Student: The target is protein CMSS1, with this sequence: MASEKRKRKTECDIGKKKKKKKEEAKEVEEEKSDEPSSEPLRVLESAMGLQLSSLELESLREDCILEVPNQCDVQTLGKTVKAAFGGAWREHLCEGSVVEGKVNAGSPAVLIVTSSALRCIDLLRGFRSFTKQCHAAKLFAKHVKLPEQISLLKNRVNIASGTPSRIKKLIDAEALDLSRLQVLVLDMHPDVKGYSLLTLPQVRDEFMEVFKNYFYEAMIKGGLRICLYGYQAGVGLKGKHKKGHTVADT

The starting minibinder is: MSRRFGGSGITEELVEEYIREMLRKGYIDPDYDYGEISFEEAFENEAYRDLLESLLYKLPQNEWEDLSEEDLRAIFRAAIRILRRRRRRRRRR

Predicted starting complex, target first:
């Protein structure tokens, strides 16, 4: 029984959530309080180059941007994302509910988008407490046969991580189901040349196509929130900041 | 050579199994002349990036979660050594 972890994790995850929810909710509230959260669209425009009409701006929720502490590590990222679910993490993110539950196959609650497989793996380390039994879906590696990844997504998952090109192909094939998606994590950290998800032209173009076709509508009509991990407003994103969870420990 | 990377269950033998499977499935180019390259340069070269991505795809989650970046670099270097050894064997014929 290769997928039979259903009994071992349910209680542990649920119990931990109860004991920690006040502390994590406090962190989330502090990050969102008194800030111009009515300005998340200007963050989207600045970070992503989106030009939004007045009607589109009025359609977006004030909390559609999930803020994380500046320069936070992946463990803090994972805690922040969990806290954003509040009590709903038990239904949508907890392994027991996903492994034993009634959720559709291939429908993650959290999707992490990066420009490289290494960054995908690095960010997933922040979510390891939710992926011990229900392993995260790895949606990258352009030469892996698409049917193999489609077959992987016939299992239930809570977290997926991937690159724009592969994610697009899996959505187009109707294997990756976005109906449960509540948090989209975008890795804004630059690589060694200073390029990131939104500044490396081919990757940016692929991502923006996926965003405009699939994620934008979910933000407008649903509760999808975007997390700009590593974004620093007013600070140059080009080439100066190579810091991330893949630490440059020279 | 049963070196374990980072105290994980990953050994050079397991990496060689992954390489064999990736070659069989066409995930990596068997005829590419893999050589010495810095880890940073490898991210910008398609053949080395394909190798790294395929390795990261194959690694079991319970292993890569605890591997440091330096451990991953060591696995990558081992994969390159294996591919170079295999290419030398093919060229002798």
């Amino acid at each position: 029984m290769a997928s039979e972890k259903r009994k071992r994790k349910t209680e542990c995850d649920i119990g931990k959530k109860k004991k920690k929810k006040k502390e994590e909710a406090k962190e989330v509230e502090e990050e969102k309080s008194d800030e111009p959260s009515s300005e998340p669209l200007r963050v989207l425009e600045s970070a992503m180059g989106l030009q939004l009409s007045s009607l589109e701006l009025e359609s977006l929720r004030e909390d559609c941007i999930l803020e994380v502490p500046n320069q936070c590590d992946v463990q803090t990222l994972g805690k922040t994302v969990k806290a954003a679910f509040g009590g709903a993490w038990r239904e949508h993110l907890c392994e027991g509910s996903v492994v034993e539950g009634k959720v559709n196959a291939g429908s993650p609650a959290v999707l992490i988008v990066t420009s490289s497989a290494l960054r995908c793996i690095d960010l997933l380390r922040g979510f390891r407490s939710f992926t011990k039994q229900c392993h995260a879906a790895k949606l990258f590696a352009k030469h892996v046969k698409l049917p193999e990844q489609i077959s992987l997504l016939k299992n239930r998952v809570n977290i997926a991580s991937g690159t724009p090109s592969r994610i697009k192909k899996l959505i187009d094939a109707e294997a990756l189901d976005l109906s449960r998606l509540q948090v989209l994590v975008l890795d804004m950290h630059p690589d060694v040349k200073g390029y990131s998800l939104l500044t490396l032209p081919q990757v940016r173009d692929e991502f923006m196509e996926v965003f405009k076709n699939y994620f934008y509508e979910a933000m407008i009509k649903g509760g999808l929130r975007i997390c700009l991990y590593g974004y620093q407003a007013g600070v140059g994103l080009k080439g100066k900041h190579k810091k991330g969870h893949t630490v440059a420990d020279t | 050579m049963s070196r374990r990377f980072g105290g994980s269950g990953i050994t050079e033998e397991l990496v060689e199994e992954y390489i064999r499977e990736m070659l069989r499935k066409g995930y990596i180019d068997p005829d590419y002349d893999y050589g010495e390259i810095s880890f940073e340069e490898a991210f910008e070269n398609e053949a080395y990036r394909d190798l790294l991505e395929s390795l990261l795809y194959k690694l079991p989650q319970n292993e890569w979660e605890d591997l440091s970046e330096e451990d991953l670099r060591a696995i990558f270097r081992a994969a390159i050594r294996i591919l170079r050894r295999r290419r030398r064997r093919r060229r002798r014929r």

Tutor: The structures and binding effects we discuss are all computed estimates, which experiments would have to confirm.

Student: In the first round, the binder gets glutamine in place of Leu56 and tyrosine in place of Gln61. Is it predicted to bind less well?

Tutor: Yes, far less well, with no reliable docking. Leu56 originally rests against the target's Ala117, Leu118, Ile121 and Phe140, a greasy patch unlikely to suit glutamine. Gln61 hydrogen-bonds to target Thr131 and the Ala136 backbone, where tyrosine may not fit. Either substitution could be responsible.

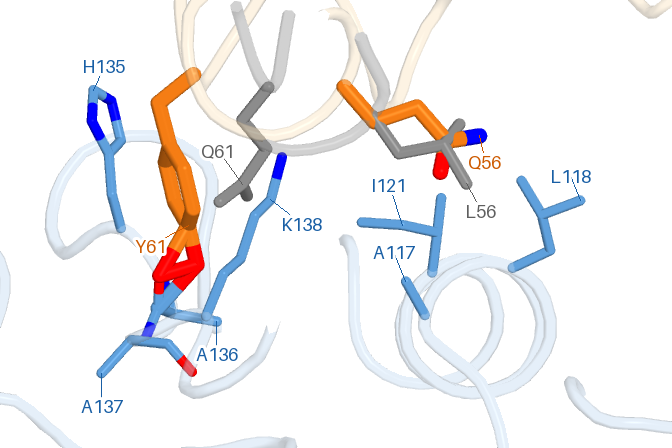
Glutamine replaces Leu56 and tyrosine replaces Gln61 near target Leu118, Ile121 and His135, with old side chains gray, new ones orange and target residues blue. Only one of the repeated predictions is pictured each time, with dashes for its possible hydrogen bonds; the text goes by what most predictions agree on, which may be fewer bonds.

Student: Should tyrosine in place of Glu53, with tryptophan in place of Leu67, be considered a predicted downgrade?

Tutor: Yes, a large one, again without a trustworthy placement. Glu53 lies against target Ala117 and Ala141, and Leu67 has a backbone hydrogen bond with target Arg125. Big rings may crowd either site.

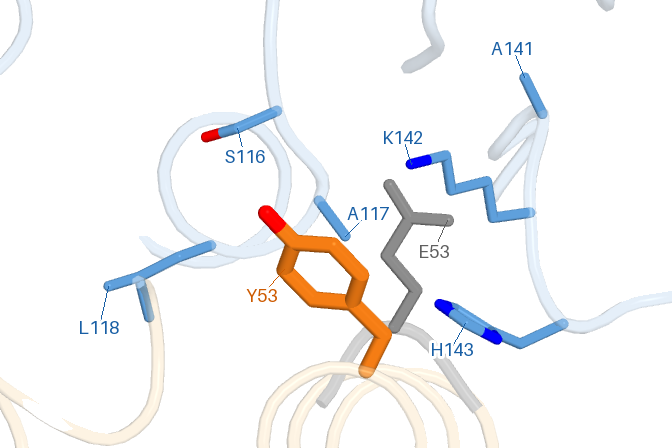
Tyrosine replaces Glu53 near target Ala117 and Ala141.

Student: Is the variant with glutamate in place of Tyr27 and threonine in place of Gln61 predicted to bind more strongly?

Tutor: No, it appears comparable, and is not kept. Glu27 still touches target His143 and Val144, but trades a hydrogen bond to target Glu148 for a nearby like charge. Thr61 stays against target His135 without glutamine's hydrogen bonds. The contacts don't explain why this costs so little.

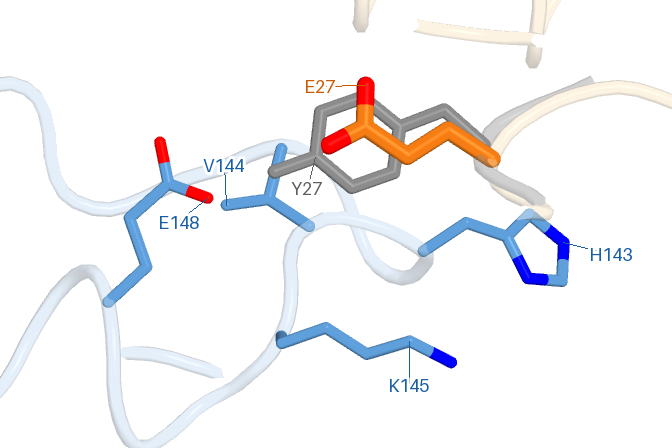
Glutamate replaces Tyr27 near target His143, Val144 and Glu148.

Student: Would methionine in place of Gly26, with asparagine in place of Glu44, be a predicted gain or loss?

Tutor: Neither, so the starting design remains the running best. Position 26 has no lasting target contact either way. Neutral Asn44 only grazes target Lys193, giving up a salt bridge that seems dispensable.

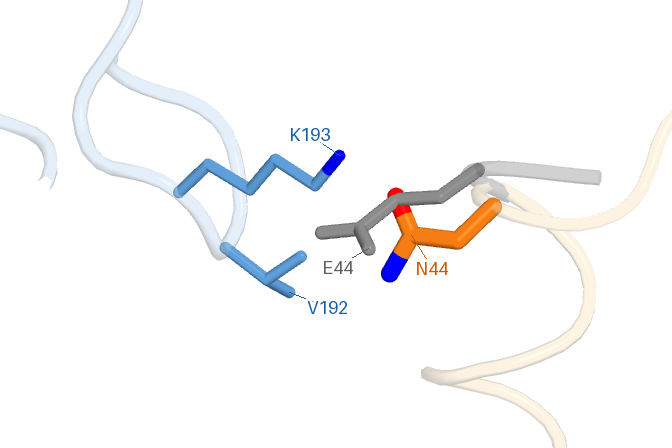
Asparagine replaces Glu44 near target Val192 and Lys193.

Student: Predict the consequence of glutamine in place of Lys25 and alanine in place of Glu65.

Tutor: Probably weaker engagement. Salt bridges disappear from both positions, to target Glu148 and Arg128 respectively. Backbone hydrogen bonds from binder positions 64 and 65 to target Arg125 also go, so the damage may be spread out.

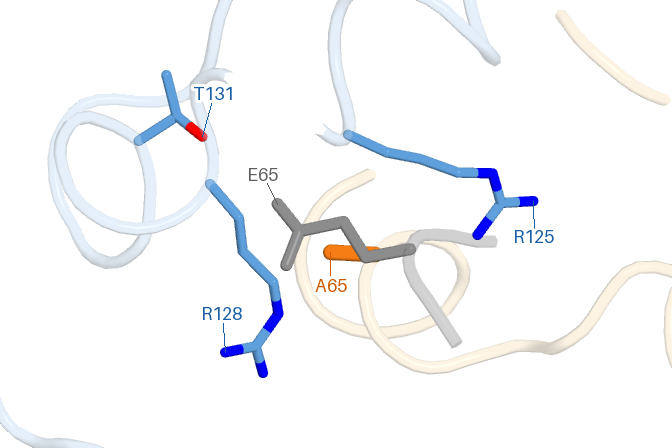
Alanine replaces Glu65 near target Arg125 and Arg128.

Student: With methionine in place of Leu59, is the binder expected to bind less well than the running best?

Tutor: No, the prediction is better, and this becomes the running best. Both residues make the same backbone hydrogen bond with target Lys138, so contacts don't explain the gain. Flexible methionine might help this binder loop settle.

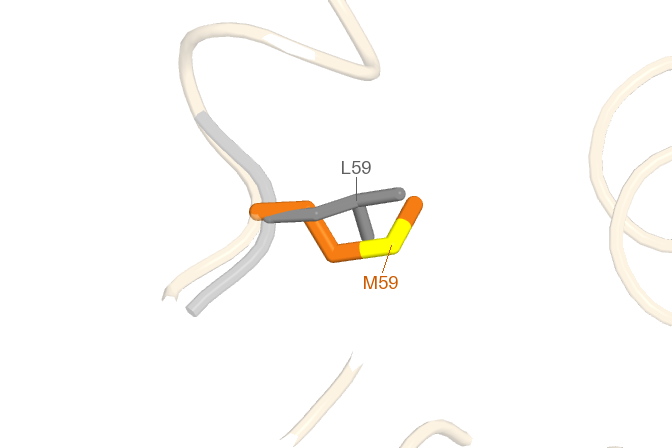
Methionine replaces Leu59, with no target residue near enough to draw.

Student: Would methionine in place of Tyr27 and glutamate in place of Lys58 count as a predicted downgrade?

Tutor: No, an upgrade, and both carry forward. Met27 keeps a nonpolar contact with target Val144 but loses the hydrogen bond to target Glu148. Lys58 only brushes target Lys138, while Glu58 sits near the like-charged Glu148. Nothing here clearly accounts for the improvement, and neither substitution can take sole credit.

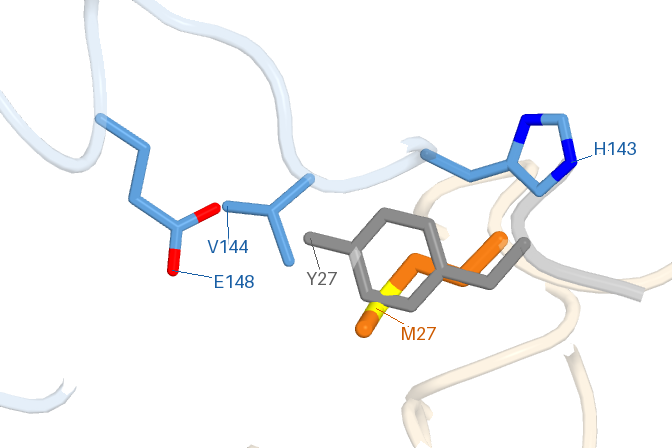
Methionine replaces Tyr27 near target His143, Val144 and Glu148.

Student: Do leucines in place of both Gln61 and Trp64 strengthen predicted binding?

Tutor: No, it appears comparable, so the running best stands. Leu61 swaps hydrogen bonds for contact with target Leu124 and Ala136. Leu64 keeps tryptophan's contact with target Ile121 and its backbone bond with Arg125, but no longer reaches Leu124. One leucine may fill space the other frees.

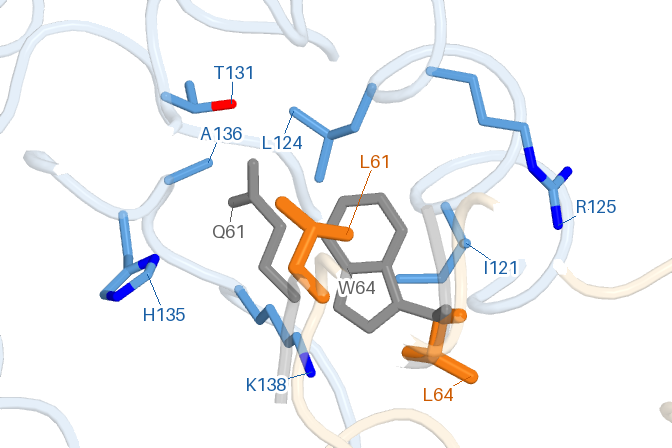
Leucines replace Gln61 and Trp64 near target Ile121, Leu124 and Ala136.

Student: What about aspartate in place of Tyr32 and leucine in place of Glu65: a computed gain or loss?

Tutor: A loss. In the running best, Glu65 forms a salt bridge with target Lys132; leucine instead leans on target Arg125 and Arg128. Position 32 stays off the interface, but binder Phe43 loses target Leu118, so an indirect effect is possible too.

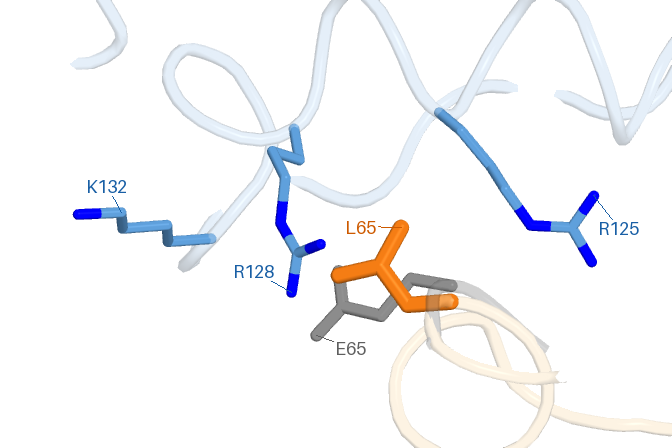
Leucine replaces Glu65 near target Arg125, Arg128 and Lys132.

Student: What do you predict for isoleucine in place of Lys25 and glutamine in place of Glu44?

Tutor: Probably much weaker engagement, with no dependable binding position. Isoleucine cannot supply lysine's salt bridge to target Glu148. Glu44 hardly meets target Lys193 in the running best, and asparagine there is tolerated, so position 25 is the likelier cause.

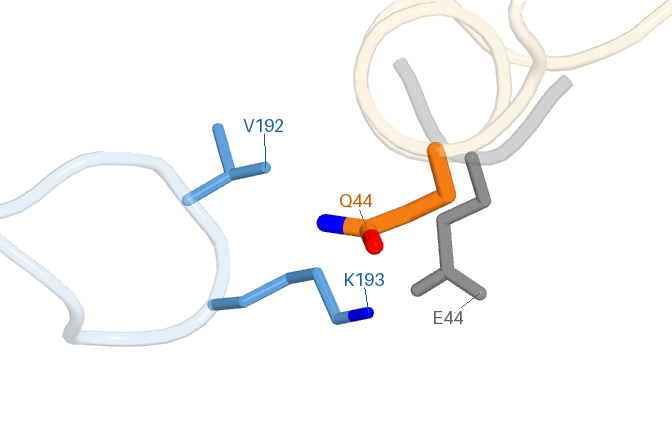
Glutamine replaces Glu44 near target Val192 and Lys193, with the variant overlaid on the earlier design's pose.

Student: Does leucine in place of Gln61, on its own, bind less well in the predictions?

Tutor: Yes, far less well. The hydrogen bonds to target Thr131 and Ala136 vanish, and leucine merely skims Thr131 and Lys138. Binder Trp64 also loses target Leu124. Since Leu61 is tolerated alongside Leu64, its effect seems to depend on that neighbor.

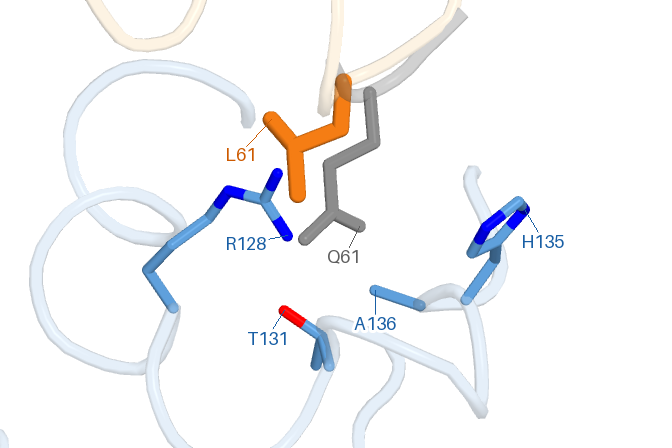
Leucine replaces Gln61 near target Thr131, His135 and Ala136.

Student: Should we expect a downgrade from arginine in place of Lys25 and aspartate in place of Gln61?

Tutor: Yes, a large predicted downgrade. Arg25 preserves the salt bridge to target Glu148, which points suspicion at Asp61. It bonds to target His135 and pairs with Lys138, but loses the bonds to Thr131 and Ala136. Threonine loses those harmlessly, so the added charge may be the problem.

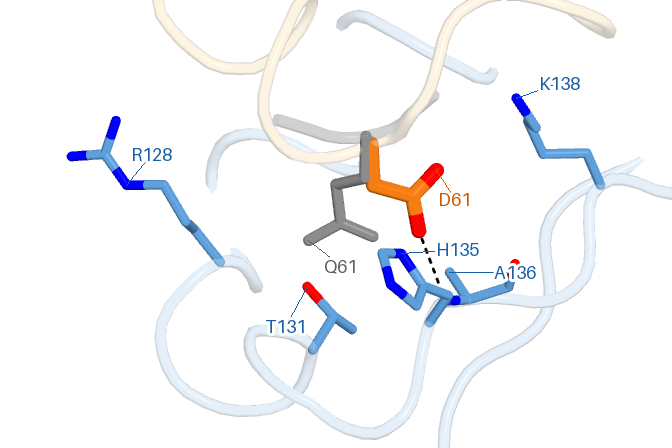
Aspartate replaces Gln61 near target Thr131, His135 and Lys138.

Student: Is binding predicted to be stronger with arginine in place of Glu46 and leucine in place of Glu65?

Tutor: No, it appears weaker. Arg46 ends a salt bridge with target Lys142 and scarcely touches it, as two positive charges would suggest. Leu65 contacts target Arg128 but loses the links to Lys132 and Arg125. Either could contribute.

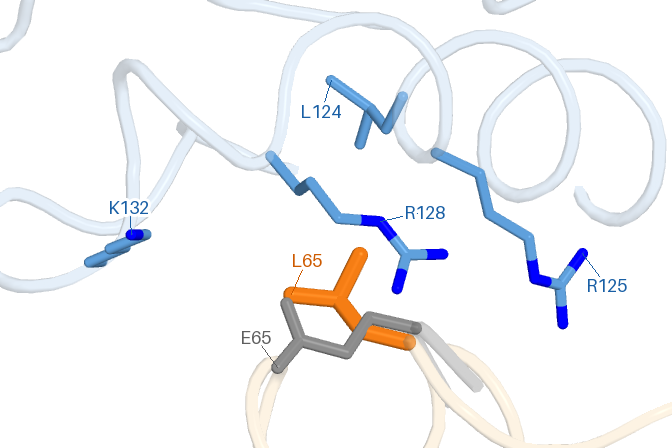
Leucine replaces Glu65 near target Arg125, Arg128 and Lys132.

Student: Would leucines in place of both Trp64 and Glu65 be a predicted gain or loss?

Tutor: A gain, giving a new running best. Leu64 holds target Ile121, while Leu65 gives up the Lys132 salt bridge to nestle against target Leu124, Arg125 and Arg128. Both keep backbone bonds with Arg125. Binder Asn62 gains hydrogen bonds with Arg128, though Gln61 loses those with Thr131. Leu65 reaches Leu124 in neither earlier variant, so removing the bulky tryptophan may let it in.

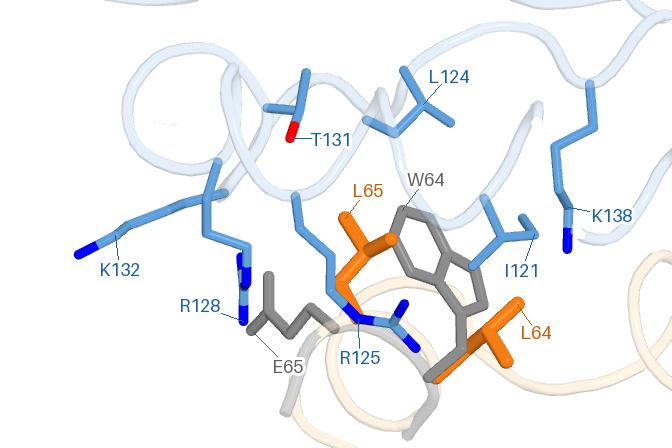
Leucines replace Trp64 and Glu65 near target Ile121, Leu124, Arg125 and Arg128.

Student: Predict the effect of aspartate in place of Glu53 and arginine in place of Glu69.

Tutor: Probably no change in engagement, and neither is kept. The shorter Asp53 still meets target Ala117 and Ala141. Position 69, previously out of contact, now touches target Leu118 and forms a salt bridge with Asp122. Binder Asn62 loses some of its hold on target Arg128, perhaps offsetting that.

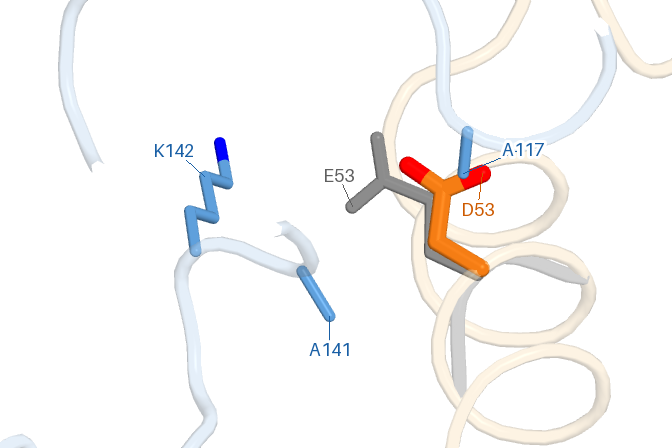
Aspartate replaces Glu53 near target Ala117 and Ala141.

Student: With phenylalanine in place of Asp50 and glutamate in place of Leu65, does the model bind less well?

Tutor: Yes, far less well by prediction. Phe50 stays against target His143 but cannot keep aspartate's salt bridge to Lys142, and binder Glu46 loses packing against that lysine too. Glu65 gains a salt bridge to target Arg128 but leaves Leu124. Both sites may suffer.

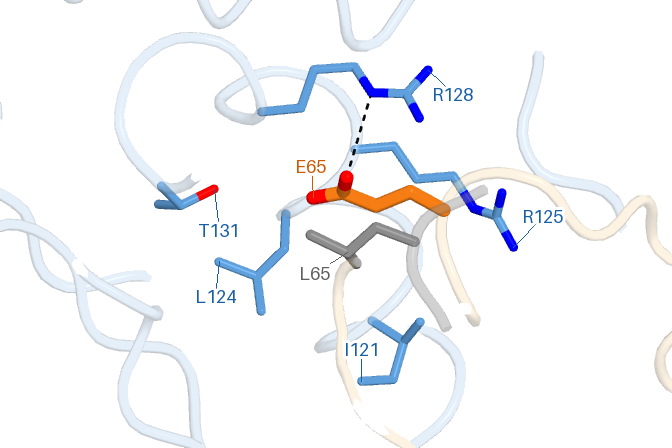
Glutamate replaces Leu65 near target Leu124, Arg125 and Arg128.

Student: Which design is best overall, and what does this target want?

Tutor: The one carrying Met27, Glu58, Met59, Leu64 and Leu65, which has a confidently modelled interface and is predicted to bind far better than the start: MSRRFGGSGITEELVEEYIREMLRKGMIDPDYDYGEISFEEAFENEAYRDLLESLLYEMPQNELLDLSEEDLRAIFRAAIRILRRRRRRRRRR

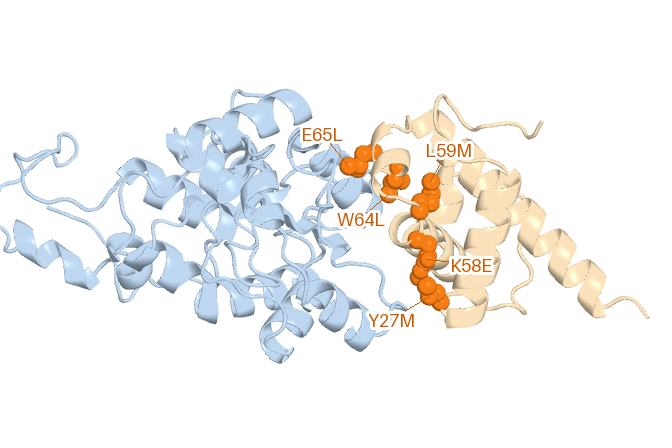
The final complex shows the target in pale blue, the binder in pale orange and the changed side chains as orange spheres.

Tutor: The predictions favor a nonpolar core, with binder Leu56 against target Leu118, Ile121 and Phe140, and binder Tyr57, never varied, against Phe140 and Val144. They favor paired leucines at binder 64 and 65 covering target Ile121 and Leu124, with backbone bonds to Arg125. Methionine suits binder 59, as does Met27 together with Glu58, for unclear reasons.

Around that core, they favor a positive side chain at binder 25 for target Glu148, acids at 46 and 50 for target Lys142, and neutral, polar glutamine at 61 beside target His135 and Ala136. The salt bridge from binder 44 seems optional.

They argue against leucine at 61 or 65 while Trp64 remains. Less certainly, because these come paired with other substitutions, they disfavor glutamine at 56, aspartate at 61, and bulky rings at 50, 53, 61 or 67.